User: The target is phospholipase A2: LRILMLLLFSHGLSPAQGSLLQLHQMISEATGKNAFLHYGFYGCYCGLGGKGQPKDATDRCCQLHDTCYQNLLEHGCNAKTRSYCYSWHQGRLSCRPGSRCSYLSCECDRSLALCLRRNISSYRKGYQFFPQIRCY

The starting minibinder is: DDDGEFDAEEAALFIEVFIAFFKLQVEANEDNDDISEAYRRALKRLKQALRDFKKGNHSHVREALREVREALKEAIQELEEIEEEEEEEEDQ

Predicted structure:
Amino acid sequence: LRILMLLLFSHGLSPAQGSLLQLHQMISEATGKNAFLHYGFYGCYCGLGGKGQPKDATDRCCQLHDTCYQNLLEHGCNAKTRSYCYSWHQGRLSCRPGSRCSYLSCECDRSLALCLRRNISSYRKGYQFFPQIRCY
Amino acid sequence: DDDGEFDAEEAALFIEVFIAFFKLQVEANEDNDDISEAYRRALKRLKQALRDFKKGNHSHVREALREVREALKEAIQELEEIEEEEEEEEDQ
Repeated sequence: LRILMLLLFSHGLSPAQGSLLQLHQMISEATGKNAFLHYGFYGCYCGLGGKGQPKDATDRCCQLHDTCYQNLLEHGCNAKTRSYCYSWHQGRLSCRPGSRCSYLSCECDRSLALCLRRNISSYRKGYQFFPQIRCY
Repeated sequence: DDDGEFDAEEAALFIEVFIAFFKLQVEANEDNDDISEAYRRALKRLKQALRDFKKGNHSHVREALREVREALKEAIQELEEIEEEEEEEEDQ
């Protein structure tokens, strides 16, 4: 159903919009939380933009993901617009074979999703909607 | 999870994806009027934020994102209040 929802949106969405929805789906599956509501504005690095010191382990997951995307871009892969195939089965998140850029983009996203899951017990509601002006 | 600088096109994309997601949530929660209305109220604010951002020729990225953040914050508060009321009714 969630993969079907991504396919339905791809008819009217840019590649970048589809990629962001795919990331949302992956994180939501891994954490059991609505990713846009819980991580869209979390801390200093989760969501759009990022600067300063990460607030906690969850925020550090997002910082590492930002770095992962930047590394791919420096090597010719724009992960923000790349779609890929993955599976979620019995708690295992696996990236499917594809082009080099698709596979590497999926691995950046997979690492984030698993990192967020590992740190869900230390998630702080006080950072959920953290104003970025306070990141330095 | 983007760069430290806000790109106006990336901000619009971010807002548009939230709009699409909230439309799905309204549909998914048709059976619960309180929940679907909470999502519908947030959706209205997200659409307004996008319209205002586009009218400002993309020069007010931080303000648009602030409006989105506040709309989400309010939606979560409403959803949490609904959940608490439903739990209290079940305990009676």

Reply: Nothing here has been assayed; all structures and effects on binding are a model's predictions.

User: The first trial is F14L/E80Q. Binder F14 rests on target G40 and F41, and binder E80 forms a salt bridge with target K125. What do these mutations do to affinity?

Reply: They sharply reduce predicted affinity, so the starting design stays. The variant has no reliable pose. Losing the ring, the charge or both could be responsible.

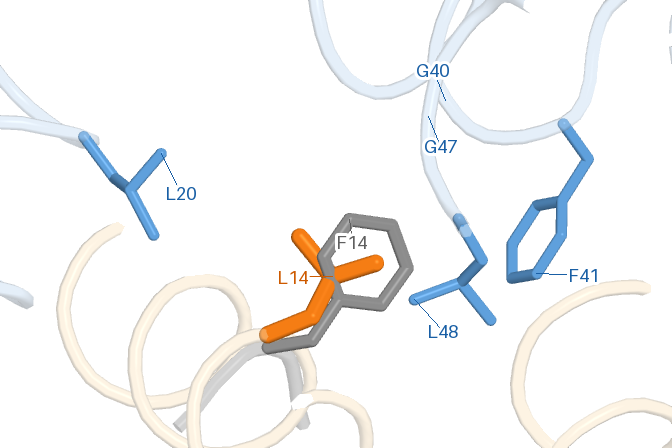
F14L beside target G40, F41 and L48, with the old side chain gray, the new one orange and target residues blue. Dashes in these pictures mark polar contacts in a single prediction; the discussion ignores those that don't recur across predictions.

User: Next is D1N/D3V, at two binder loop positions without steady target contacts. Gain, loss, or wash?

Reply: A predicted wash, and neither is kept. Binder V3 grazes target K51, while binder F21 loses target H24. These loop positions seem to contribute little.

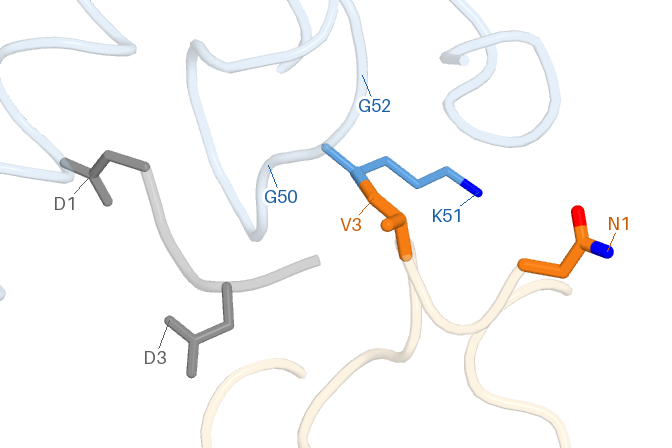
D1N/D3V near target G50, K51 and G52, with the old binder laid onto the new pose.

User: Binder F6 lies against target L48 and Q132, and A11, in binder helix 1, just brushes that leucine. If we make F6G/A11F, do we lose affinity?

Reply: No, predicted affinity holds, though the pair is not adopted. Binder G6 makes no steady contact, and binder F11 meets target L48, perhaps compensating. Binder F21 and L65 lose target H24 and L48, respectively.

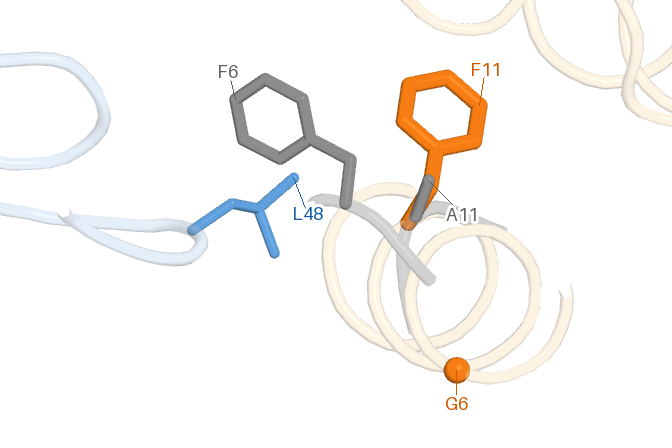
F6G/A11F near target L48, with the old binder laid onto the new pose.

User: In helix 3, binder L65 touches target L48, and binder L72 touches target L37, F41 and F129. Does L65V/L72F retain less affinity than the running best?

Reply: Yes, far less is predicted, so it is dropped. No dependable pose emerges. Valine may reach too little, or phenylalanine may crowd a hydrophobic patch that leucine fits.

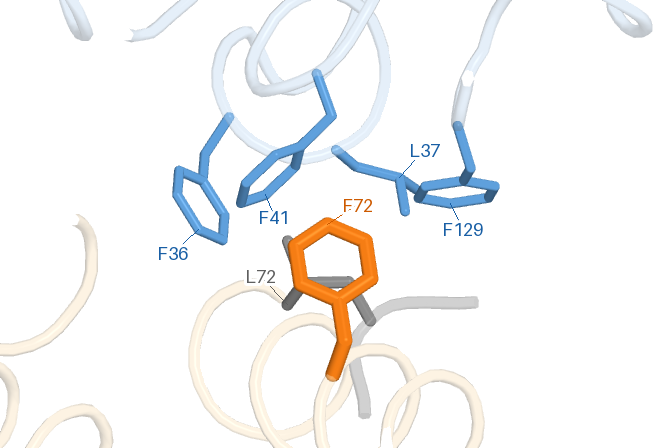
L72F among target F36, L37, F41 and F129.

User: Binder E10 touches target L48 and pairs with target K80, while binder R69 lies on target F41, F129 and P131. What does E10R/R69E do to affinity?

Reply: It greatly reduces modelled affinity and is discarded. The pose is uncertain, but arginine could repel target K80, and glutamate may cover the aromatic rings less well than the long arginine does.

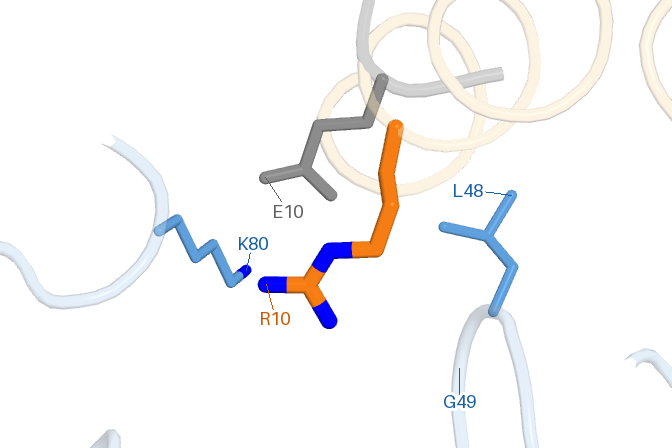
E10R near target L48 and K80, with the variant laid onto the earlier design's pose.

User: Binder D3 has no steady partner, and binder F22 leans on target L37. Quick check on D3S/F22W: gain, loss, or wash?

Reply: A predicted loss, so neither stays. The binder cannot be placed with confidence. Since position 3 tolerates valine, the bulkier tryptophan is the likelier cause.

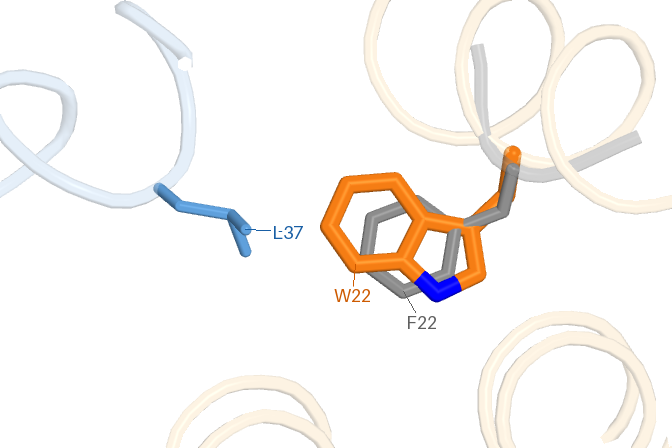
F22W beside target L37.

User: Binder L13 contacts target A16 and Q17, and binder F21 contacts target H24, N34 and F36. If we make L13E/F21P, do we lose affinity?

Reply: Yes, computed affinity falls steeply, and the starting design remains. There is no trustworthy pose. Proline lacks the backbone hydrogen that a helix uses for bonding and may disrupt helix 1, though L13E could also contribute.

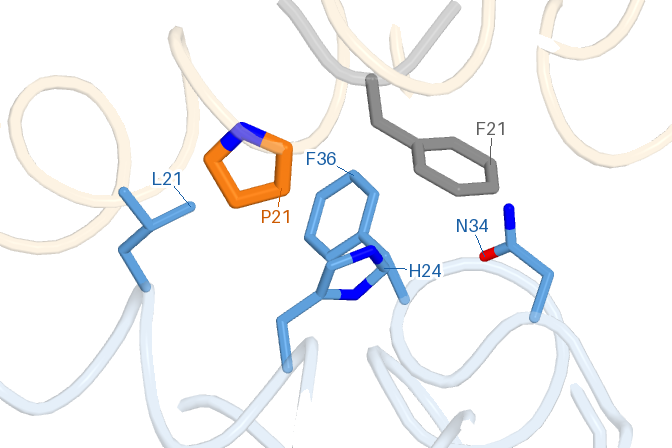
F21P near target H24, N34 and F36.

User: F21E alone replaces that same ring beside target H24, N34 and F36. Does it retain less affinity than the running best?

Reply: No, it is predicted to hold more, and becomes the running best. Binder E21 still touches target F36 and hydrogen-bonds to target N34. This partly polar site seems to reward a hydrogen-bond acceptor.

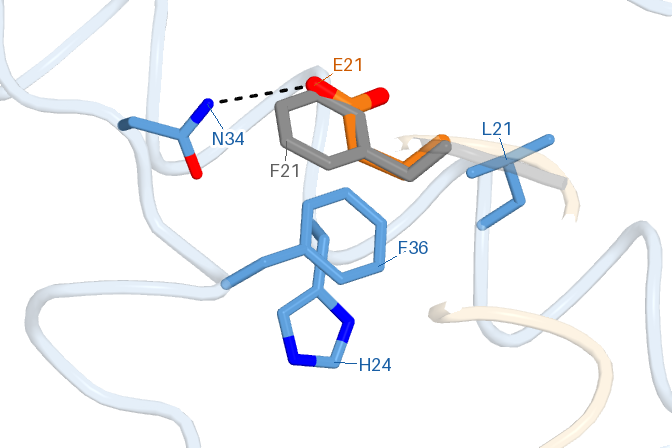
F21E near target H24, N34 and F36.

User: Binder V17 sits among target Q17, L20, L21 and F36, while binder L24 has no steady contact. What does V17W/L24A do to affinity?

Reply: It reduces predicted affinity severely and is dropped. Binder W17 trades target Q17 for H24, and binder A24 makes no steady contact. Tryptophan may be too large here, although losing the leucine could affect the binder's own fold.

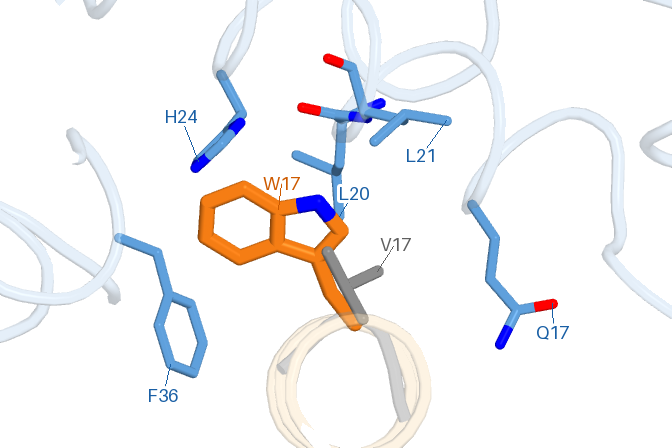
V17W among target Q17, L20, L21, H24 and F36.

User: Q77R changes a binder helix 3 residue with no steady target partner. Gain, loss, or wash?

Reply: A computed wash, so it is set aside. Arginine finds no lasting partner either, which probably explains the indifference.

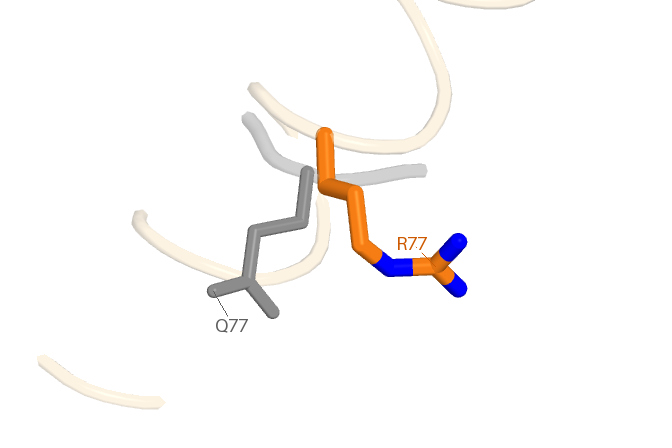
Q77R, with no target residue close enough to be drawn.

User: Binder E10 pairs with target K80, and binder L13 rests on target A16 and Q17. If we make E10D/L13N, do we lose affinity?

Reply: No, predicted affinity rises, and both join F21E in the running best. Binder D10 keeps the salt bridge with a shorter side chain, and binder N13 touches and hydrogen-bonds to target Q17. That pairing of amides may help, but neither mutation is tested alone.

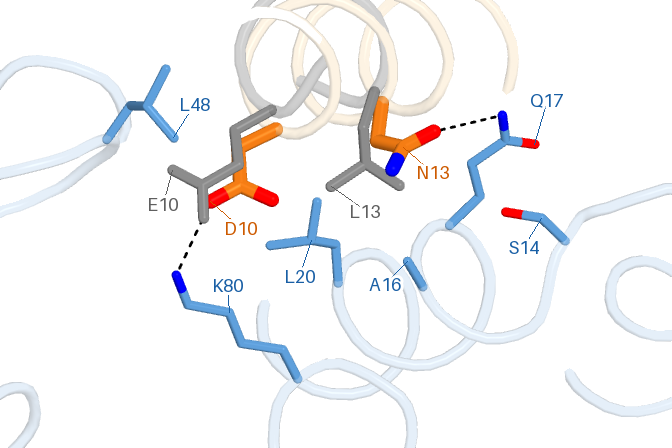
E10D/L13N near target A16, Q17 and K80.

User: Binder E21 touches target F36, and binder R69 covers target F41, F129 and P131. Does E21K/R69Y retain less affinity than the running best?

Reply: Yes, much less in the prediction, and it is rejected. No convincing pose is found. Lysine cannot accept hydrogen bonds as glutamate does, and a rigid tyrosine may fit poorly where flexible arginine lies.

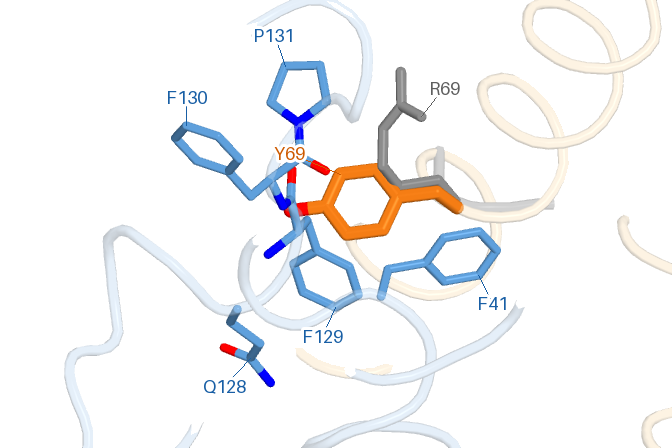
R69Y near target F41, F129 and P131, with the variant laid onto the earlier design's pose.

User: With binder E21 against target F36 and binder L65 against target L48, what does E21D/L65I do to affinity?

Reply: It leaves expected affinity about the same, so the running best stands. Binder D21 hydrogen-bonds to target H24 and N34, and binder I65 touches target F41 and L48. Binder F18 gains target F41, while binder V17 loses target L21. Both mutations preserve side-chain character, which may be why they are tolerated.

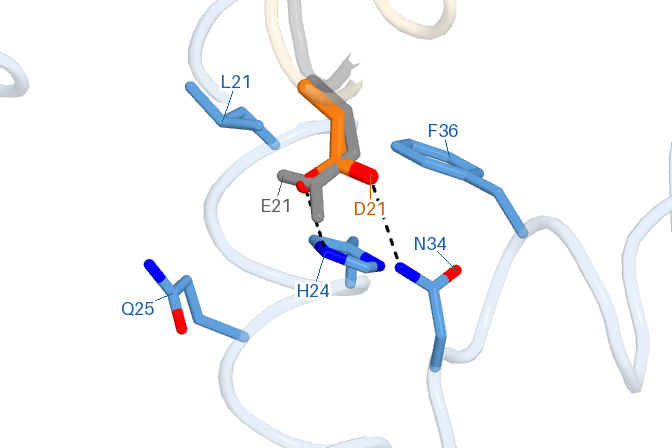
E21D near target H24, N34 and F36.

User: Binder V17 contacts target Q17, L20, L21 and F36, and binder Q77 has no steady partner. Is V17A/Q77R a gain, loss, or wash?

Reply: A predicted gain, and both are carried forward. Binder A17 touches only target L20 and F36, binder R77 stays unpartnered, and binder N13 gains target A16. Because Q77R alone is neutral in an earlier design, alanine probably supplies the benefit, perhaps by letting helix 1 settle more comfortably.

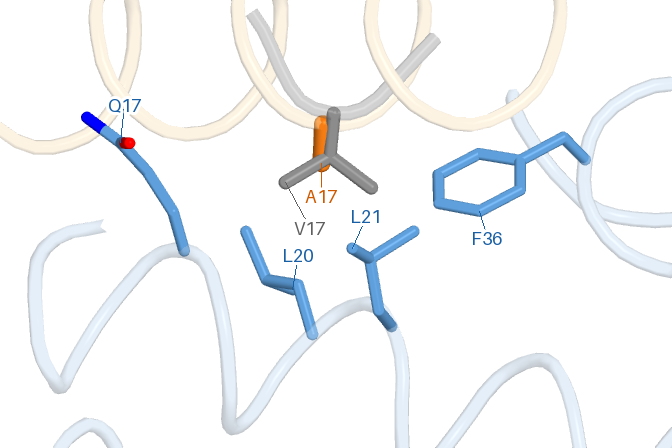
V17A among target Q17, L20, L21 and F36.

User: Binder F22 meets target L37, and binder K73 lies along target F129. If we make F22I/K73F, do we lose affinity?

Reply: Yes, modelled affinity drops heavily, and neither is kept. Without a reliable pose, contacts cannot explain it. Both trials replacing binder F22 fare worse, which suggests a preference for phenylalanine without isolating it.

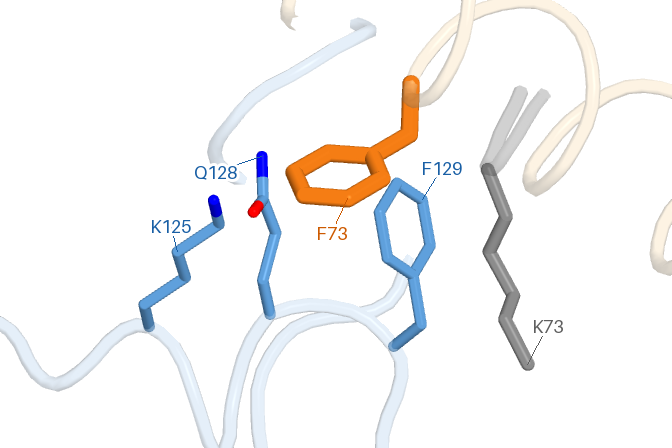
K73F near target K125, Q128 and F129, with the variant laid onto the earlier design's pose.

User: In the running best, binder F6 touches target L48, G49 and Q132. Binder E21 hydrogen-bonds to target H24 and N34 and touches target F36. Does F6Q/E21Y retain less affinity?

Reply: Yes, it is predicted to retain less and is dropped. Binder Q6 has no steady contact, and binder Y21 keeps target N34 and F36 but loses H24. Binder E16 gains a hydrogen bond to target Q17, while binder F14 loses target G40. Removing either the loop's ring or the acid could be the cost.

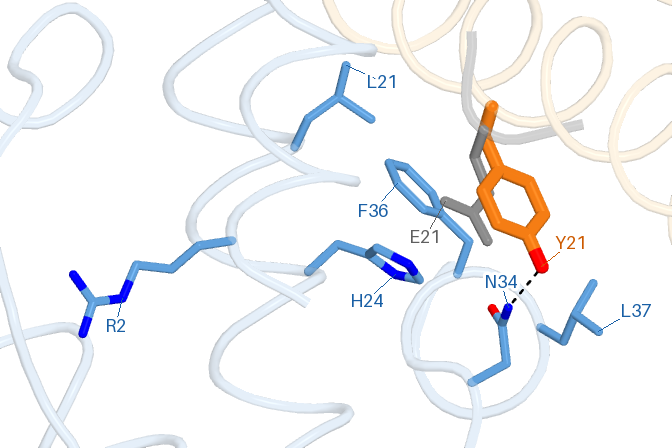
E21Y near target H24, N34 and F36.

User: Binder F14 sits against target G40, F41, G47 and L48, and binder A20 against target L13 and L21. What does F14Y/A20V do to affinity?

Reply: It raises predicted affinity, giving a new running best. Binder Y14 touches target L20, G47 and L48 and hydrogen-bonds to the backbone of target G40. Binder V20 keeps target L21, and binder E16 gains a hydrogen bond to target Q17. The hydroxyl plausibly anchors the ring, though valine may share the credit.

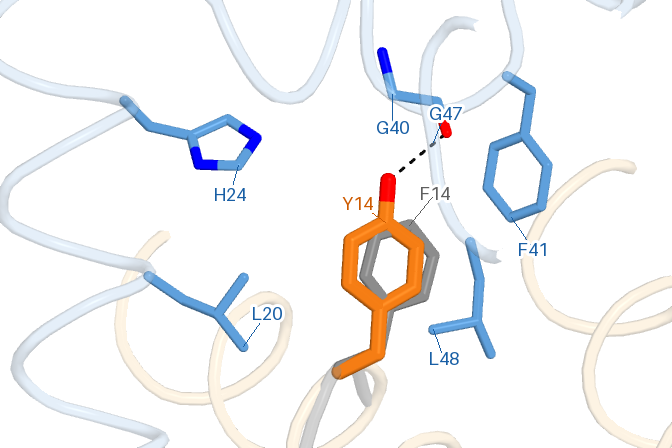
F14Y among target L20, G40, G47 and L48.

User: Y14F/R69H alters that tyrosine, bonded to target G40, and the arginine on target F41, F129 and P131. Gain, loss, or wash?

Reply: A large predicted loss, so the running best stays. Binder F14 regains target F41 but lacks the backbone hydrogen bond, binder H69 misses target P131, and binder V20 picks up target L13. The missing hydroxyl and the shorter reach of histidine may both matter.

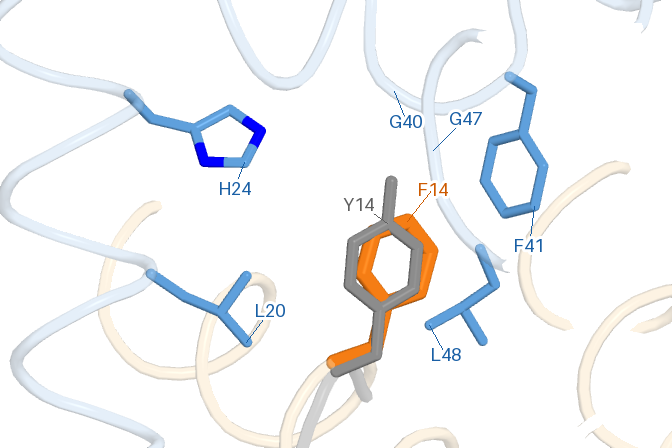
Y14F among target L20, G40, F41 and L48.

User: Which design is best overall, and what does this target want from a binder?

Reply: The best carries E10D/L13N/F14Y/V17A/A20V/F21E/Q77R. It has a confidently modelled interface and is predicted to bind far better than the start.

Its sequence is: DDDGEFDAEDAANYIEAFIVEFKLQVEANEDNDDISEAYRRALKRLKQALRDFKKGNHSHVREALREVREALKEAIRELEEIEEEEEEEEDQ

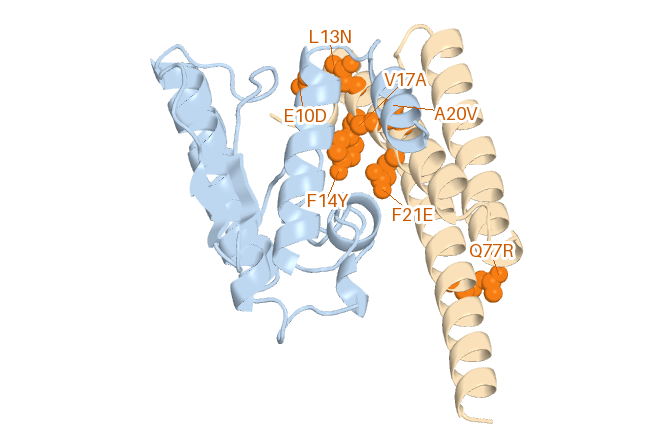
The whole final complex, with the target pale blue, the binder pale orange and side chains that differ from the start as orange spheres.

The predictions favor two helices that cover the target's hydrophobic surface and meet its polar groups. On binder helix 1, the clearest preference is for an acid at 21, near target H24 and N34, followed by a small residue at 17, against target L20 and F36. Paired mutations support tyrosine at 14 for the backbone of target G40, valine at 20 for target L21, asparagine at 13 for target Q17, and an acid at 10 for target K80. Binder F18 and F22 remain as cover for target F36, F41 and L37.

On helix 3, the favored design keeps aliphatic side chains at binder 65, 68, 72 and 76, facing target L48, F41, F129 and L37. Binder R69 spans target F41, F129 and P131, and binder E80 pairs with target K125. Binder positions 1, 3 and 77 appear tolerant.

The predictions disfavor added bulk at binder 17, 22 or 72, proline within helix 1, positive charge at 10 or 21, loss of the ring at 14 or 22, and replacement of R69. Each of those warnings comes from paired mutations, so the individual blame remains an inference.